User: The target is a VRR-NUC domain-containing protein from a marine sediment metagenome.

Target sequence: MATSKLREKQVEARIVKRAREHGGTAYKFTSPGRRAVPDRILVVPCFDMIPFVEAKRPGEVPTPSQEREHKKLRNAGAVVFVVDTYEKIDWMFEQLCNGACK

Starting nanobody, numbered sequentially: QVQLQESGGGLVQAGGSLRLSCAASGNVFRIIAGGWYRQAPGKEREFVASITIRGRTNYADSVKGRFTISRDNAKNTVYLQMNSLKPEDTAVYYCAVIADERDNTGVAAGYWGQGTQVTVSS

Predicted structure:
Amino acid sequence: MATSKLREKQVEARIVKRAREHGGTAYKFTSPGRRAVPDRILVVPCFDMIPFVEAKRPGEVPTPSQEREHKKLRNAGAVVFVVDTYEKIDWMFEQLCNGACK
Amino acid sequence: QVQLQESGGGLVQAGGSLRLSCAASGNVFRIIAGGWYRQAPGKEREFVASITIRGRTNYADSVKGRFTISRDNAKNTVYLQMNSLKPEDTAVYYCAVIADERDNTGVAAGYWGQGTQVTVSS
Repeated sequence: MATSKLREKQVEARIVKRAREHGGTAYKFTSPGRRAVPDRILVVPCFDMIPFVEAKRPGEVPTPSQEREHKKLRNAGAVVFVVDTYEKIDWMFEQLCNGACK
Repeated sequence: QVQLQESGGGLVQAGGSLRLSCAASGNVFRIIAGGWYRQAPGKEREFVASITIRGRTNYADSVKGRFTISRDNAKNTVYLQMNSLKPEDTAVYYCAVIADERDNTGVAAGYWGQGTQVTVSS
């Protein structure tokens, strides 16, 4: 996807769609009292992990609060993706599911 | 940025073995998933093998039982051990990874290597 006008909602929708296509679910993630948690967790059969995903508009980066929260999660062993284009989303699914789900 | 360097390719007789390496360097904290793809002349690039951060592996049917993918997390390196090589395994082999970048907590990114030639003679 080449458009710089892609909205965060559209990036997130692509994640949800790809998860469905691979037989999984992109659950919306919230944590009472922790505002900067990632948008979703991905539960997908062909993944051997349950990663967190933060969607951003193209070129946007996590806020300082989100960066701190992502670092906590990663230090505890979690995988946190930040994706801002359709290409990055599709690449993530391809690599994590490569040959594992049809 | 992250750079991938493939090595270990070459010319080998049918029935022989080769071990490919893919070392990630630069702004890399860890490899989330890694894999090998190959492309023979006039054909589309095809999946060969993959391995995730937790060690789950997958293989193309054409290489199952002959190829083994592995990883060394301390070296940020992915390996492909290729045994019982056949002329039809002749191709350029590409490493591909998803990596967490060092000092960039916000972006996981995909990378491709430049490729290494494997030629299996009969």

Reply: Every structure and binding outcome here is predicted, and none is measured.

User: What does N58Y do in the binder's CDR2?

Reply: N58 hydrogen-bonds to the backbone of target N98. With tyrosine, predicted binding is unchanged, so the starting design stays. The ring rests against target A100, perhaps compensating for the lost bond.

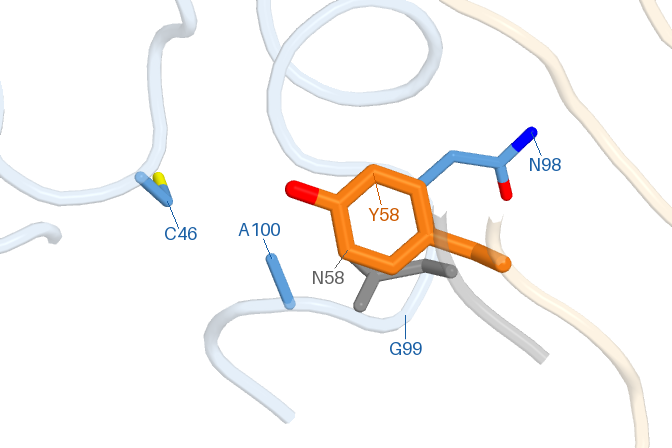
N58Y near target N98 and A100, with the old side chain gray, the new one orange and target residues blue. Only one of the repeated predictions is pictured each time, with dashes for its possible hydrogen bonds; the text follows the consensus of the predictions, so the two can differ.

User: How about G106P in CDR3?

Reply: G106 only grazes target P62, R74 and V82. Proline is predicted to be advantageous and is carried forward. It packs against target V82, and the backbone of binder V97 gains a hydrogen bond to target W91. The ring probably adds nonpolar contact while stiffening the loop.

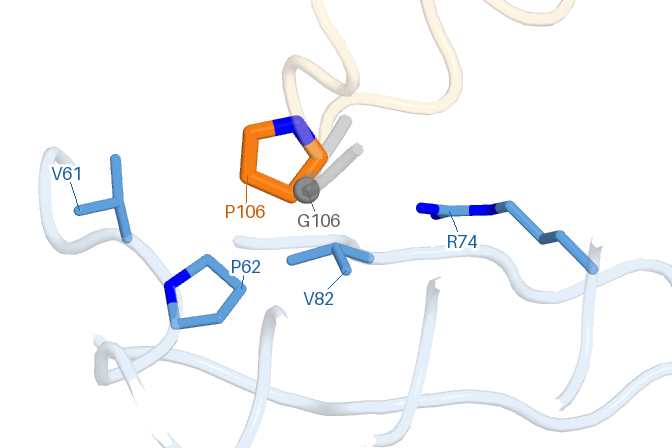
G106P with target P62, R74 and V82.

User: What happens with R56I in CDR2?

Reply: R56 lies against target D48 and hydrogen-bonds to the target backbone at C46 and L96. This design ranks far worse than the best design so far. No reliable complex emerges, but a short, branched hydrophobe plausibly suits the acidic D48 poorly.

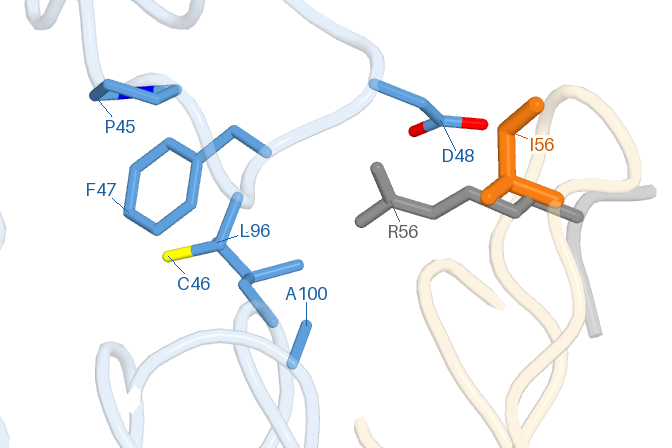
R56I with target C46, D48 and L96.

User: And I32W in CDR1?

Reply: I32 sits on a hydrophobic patch formed by target M49, V79 and F81. Predicted binding is much weaker with tryptophan. The binder cannot be placed with confidence, possibly because the indole is too bulky for this site.

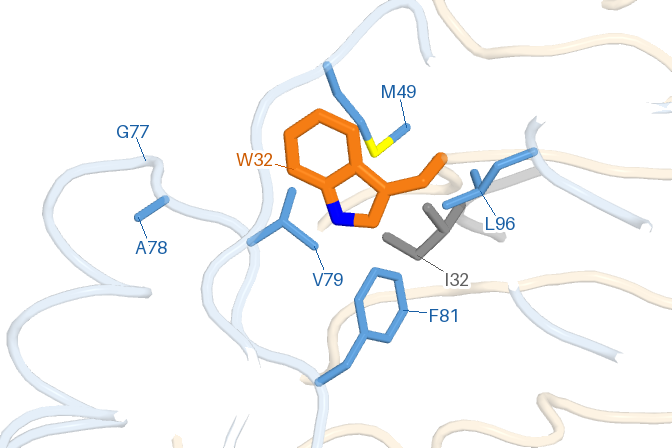
I32W with target M49, V79 and F81.

User: What about R30Y in the same loop?

Reply: R30 makes only faint contact with target A78. The substitution is predicted to be severely damaging and leaves the binding pose uncertain. So light a contact does not explain a loss this large.

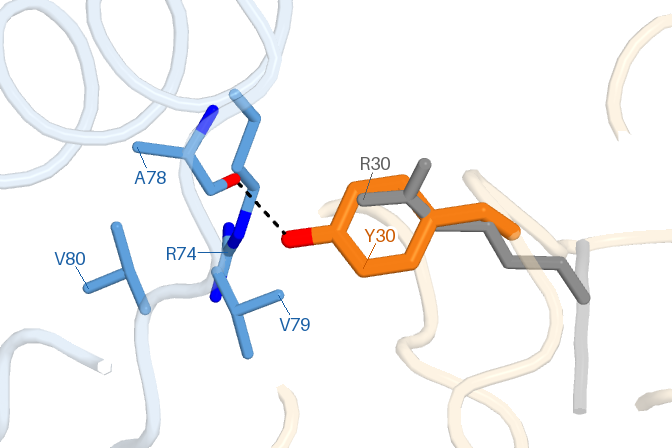
R30Y with target R74, A78 and V79.

User: How does D100E in CDR3 fare?

Reply: D100 has no consistent contact with the target. Predicted binding is greatly improved, and D100E joins G106P in the best design so far. Glutamate forms a salt bridge with target R74, packs against R74 and V79, and hydrogen-bonds to the V80 backbone. Binder N104 also meets target H70. The extra methylene likely brings the same charge within reach of its partners.

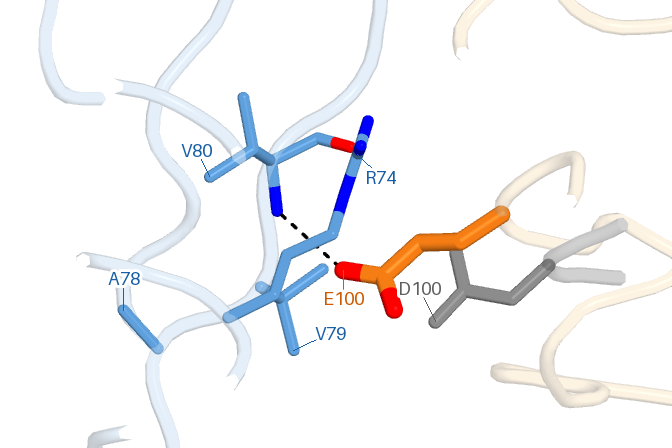
D100E with target R74, V79 and V80.

User: What does N58Y do on this background?

Reply: N58 now rests against target G99 and A100. The design ranks about the same and is not kept. Tyrosine retains both contacts, while binder R56 loses its bonds to the target backbone and binder I98 trades target W91 for L96. The ring appears to offer no net benefit.

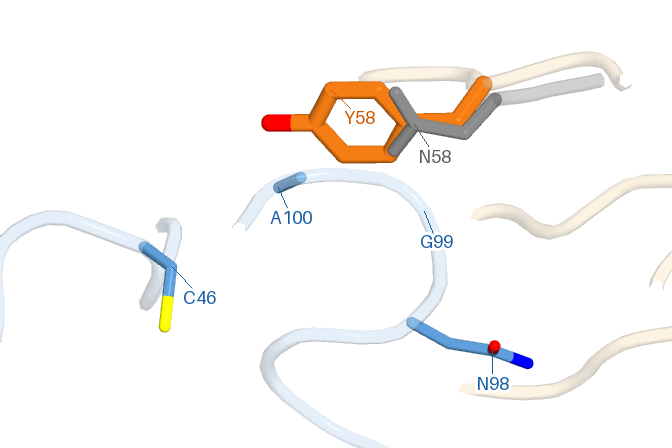
N58Y with target G99 and A100.

User: And Y111L in CDR3?

Reply: Y111 just brushes target W91. Predicted binding is stronger with leucine, so it is retained alongside G106P/D100E. L111 packs against W91, although binder E100 loses its contact with target V79. The smaller aliphatic side chain may fit against the indole more easily.

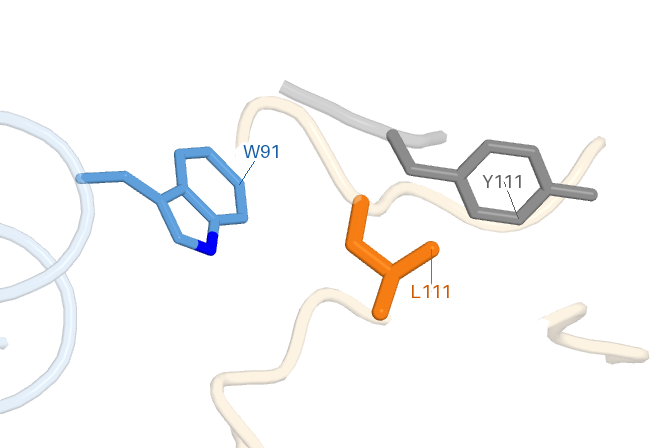
Y111L with target W91.

User: What comes of R56K?

Reply: R56 still touches target D48 and bonds to the target backbone at C46 and L96. Lysine is predicted to be tolerated, with no gain, so arginine stays. K56 loses those hydrogen bonds but remains against D48. Taken with R56I, this suggests that a long, positive side chain matters more than the bonds.

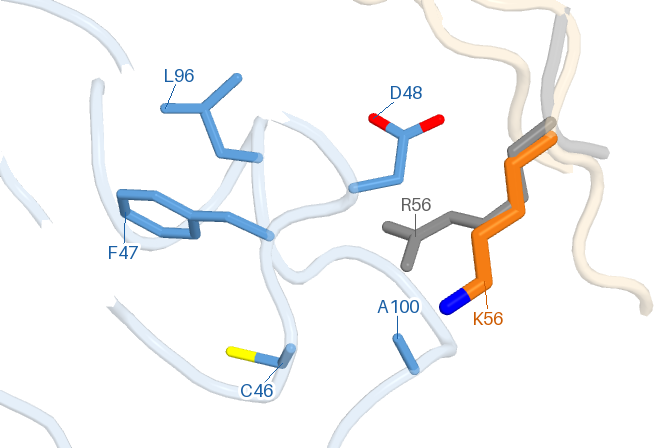
R56K with target C46, D48 and L96.

User: What if E100D restores the aspartate?

Reply: E100 packs and pairs with target R74 and hydrogen-bonds to the backbone of target V80. The reversal ranks far worse. Aspartate manages the salt bridge but loses the packing and the backbone bond, implying that reach matters as well as charge.

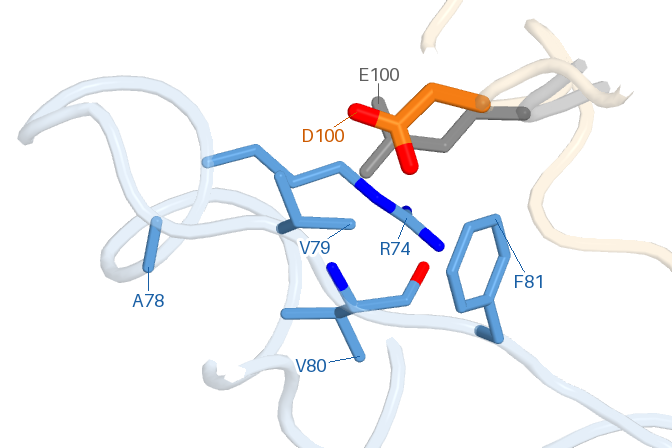
E100D with target R74 and V80.

User: How does N58H compare?

Reply: N58 lies against target G99 and A100. Predicted binding is essentially unchanged, and asparagine stays. Histidine makes the same contacts, while binder R56 loses its bond to target L96. As with tyrosine, these small target residues seem undemanding about their neighbor.

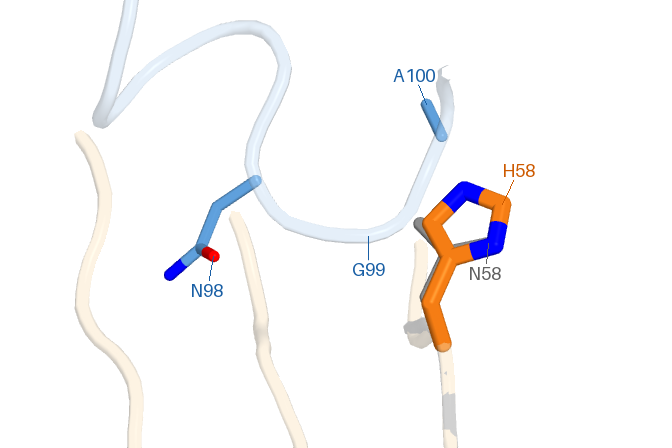
N58H with target G99 and A100.

User: What is the effect of I32P?

Reply: I32 covers target M49, V79 and F81. Proline sharply reduces predicted binding. It touches target M49 and L96 but leaves V79 and F81, and binder framework residues Y37 and F47 lose contacts around target N98. Proline may be too short to span the patch, or may reshape the loop.

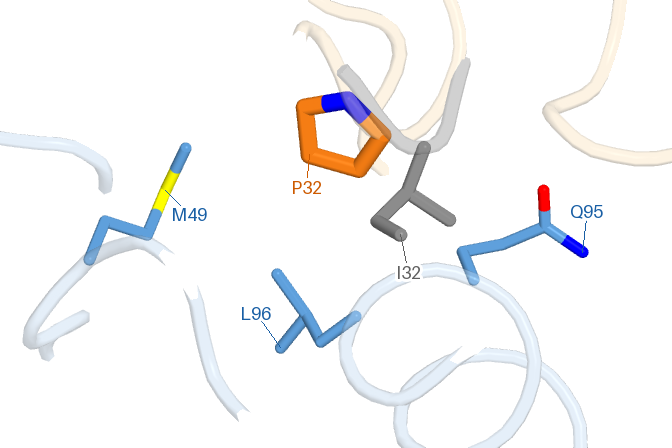
I32P with target M49, Q95 and L96, with the old binder overlaid on the new pose.

User: And S50V in CDR2?

Reply: S50 sits against target N98 and hydrogen-bonds to its backbone. Valine ranks worse. It only skims target Q95 and N98, and nearby contacts shift, with binder Y37 gaining some while binder F47, T52 and N58 lose others. Removing the serine hydroxyl is the likely cost.

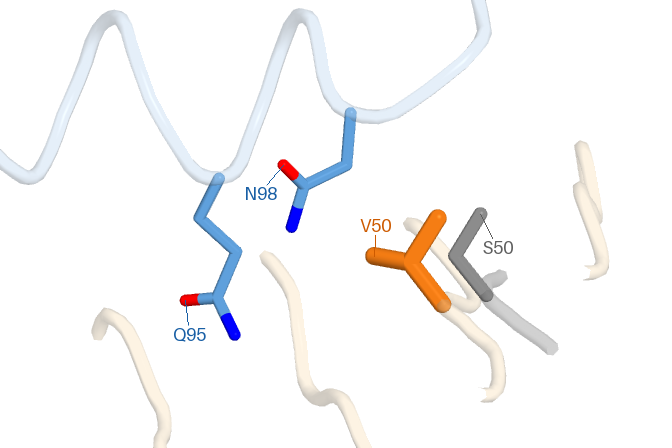
S50V with target Q95 and N98.

User: What does A109G do in CDR3?

Reply: A109 nestles against target E87, K88 and W91. Glycine is predicted to be tolerated but is not adopted. It keeps only light contact with K88 and W91, while binder E100 regains target V79. The alanine methyl apparently contributes little overall.

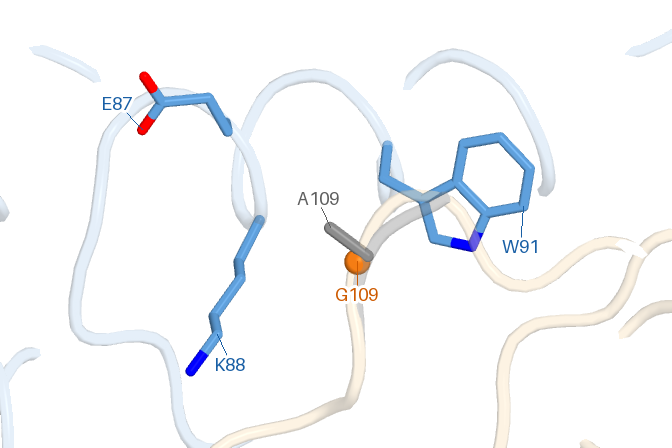
A109G with target E87, K88 and W91.

User: How about E100I?

Reply: E100 engages target R74 and the backbone of target V80. Isoleucine makes predicted binding far weaker, and no dependable pose results. It can form neither a salt bridge nor a side-chain hydrogen bond, which probably accounts for the loss.

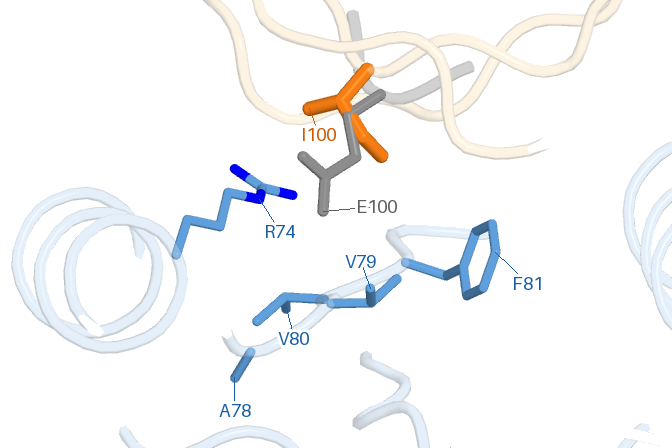
E100I with target R74 and V80.

User: What happens with R30K?

Reply: In the best design so far, R30 hydrogen-bonds to the backbone of target A78. Lysine is predicted to be highly damaging, leaving no trustworthy complex to inspect. Given the tyrosine result too, arginine's reach and guanidinium group may matter more than charge or bulk alone.

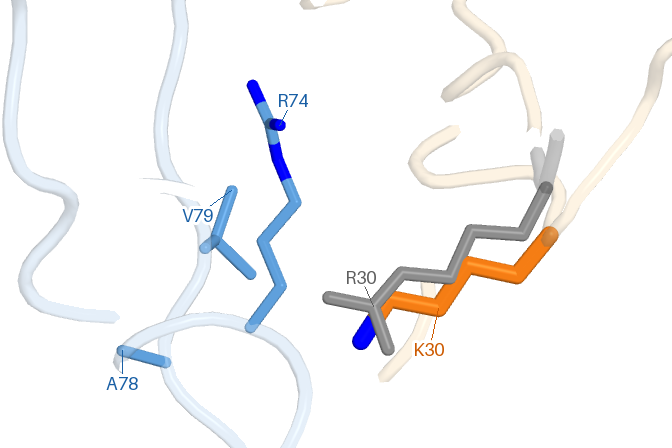
R30K with target R74, A78 and V79.

User: Which design is best overall?

Reply: D100E/G106P/Y111L ranks far better than the start and has a confidently predicted interface.

Its sequence is: QVQLQESGGGLVQAGGSLRLSCAASGNVFRIIAGGWYRQAPGKEREFVASITIRGRTNYADSVKGRFTISRDNAKNTVYLQMNSLKPEDTAVYYCAVIAEERDNTPVAAGLWGQGTQVTVSS

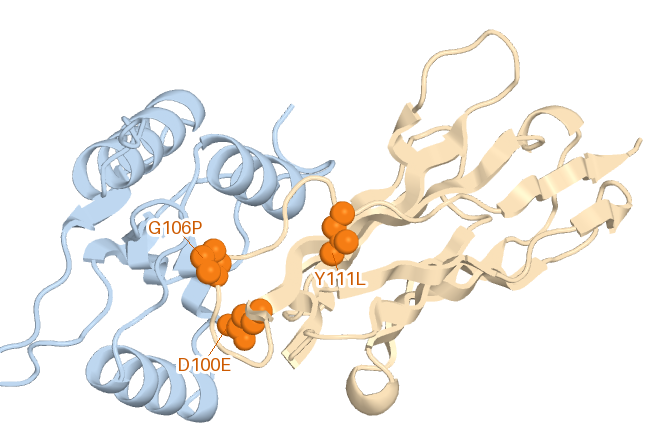
The whole complex, with the target pale blue, the binder pale orange and the D100E/G106P/Y111L side chains as orange spheres.

User: What does this target want from a binder?

Reply: In CDR3, the predictions favor glutamate at 100, long enough to reach both target R74 and the V80 backbone. They also favor compact nonpolar packing, with proline at 106 against target V82 and leucine at 111 against target W91. Binder I98 and W112 contact W91 too, though neither is varied here.

Elsewhere on the binder, they favor arginine at 30 near target A78, isoleucine at 32 on the target's M49, V79 and F81 patch, serine at 50 for the target N98 backbone, and arginine or lysine at 56 beside target D48. Position 58 accepts asparagine, tyrosine or histidine, and 109 accepts alanine or glycine.

The predictions argue against shortening or removing the acid at 100, placing tryptophan or proline at 32, putting branched hydrophobes at 50 or 56, and replacing R30 with tyrosine or even lysine.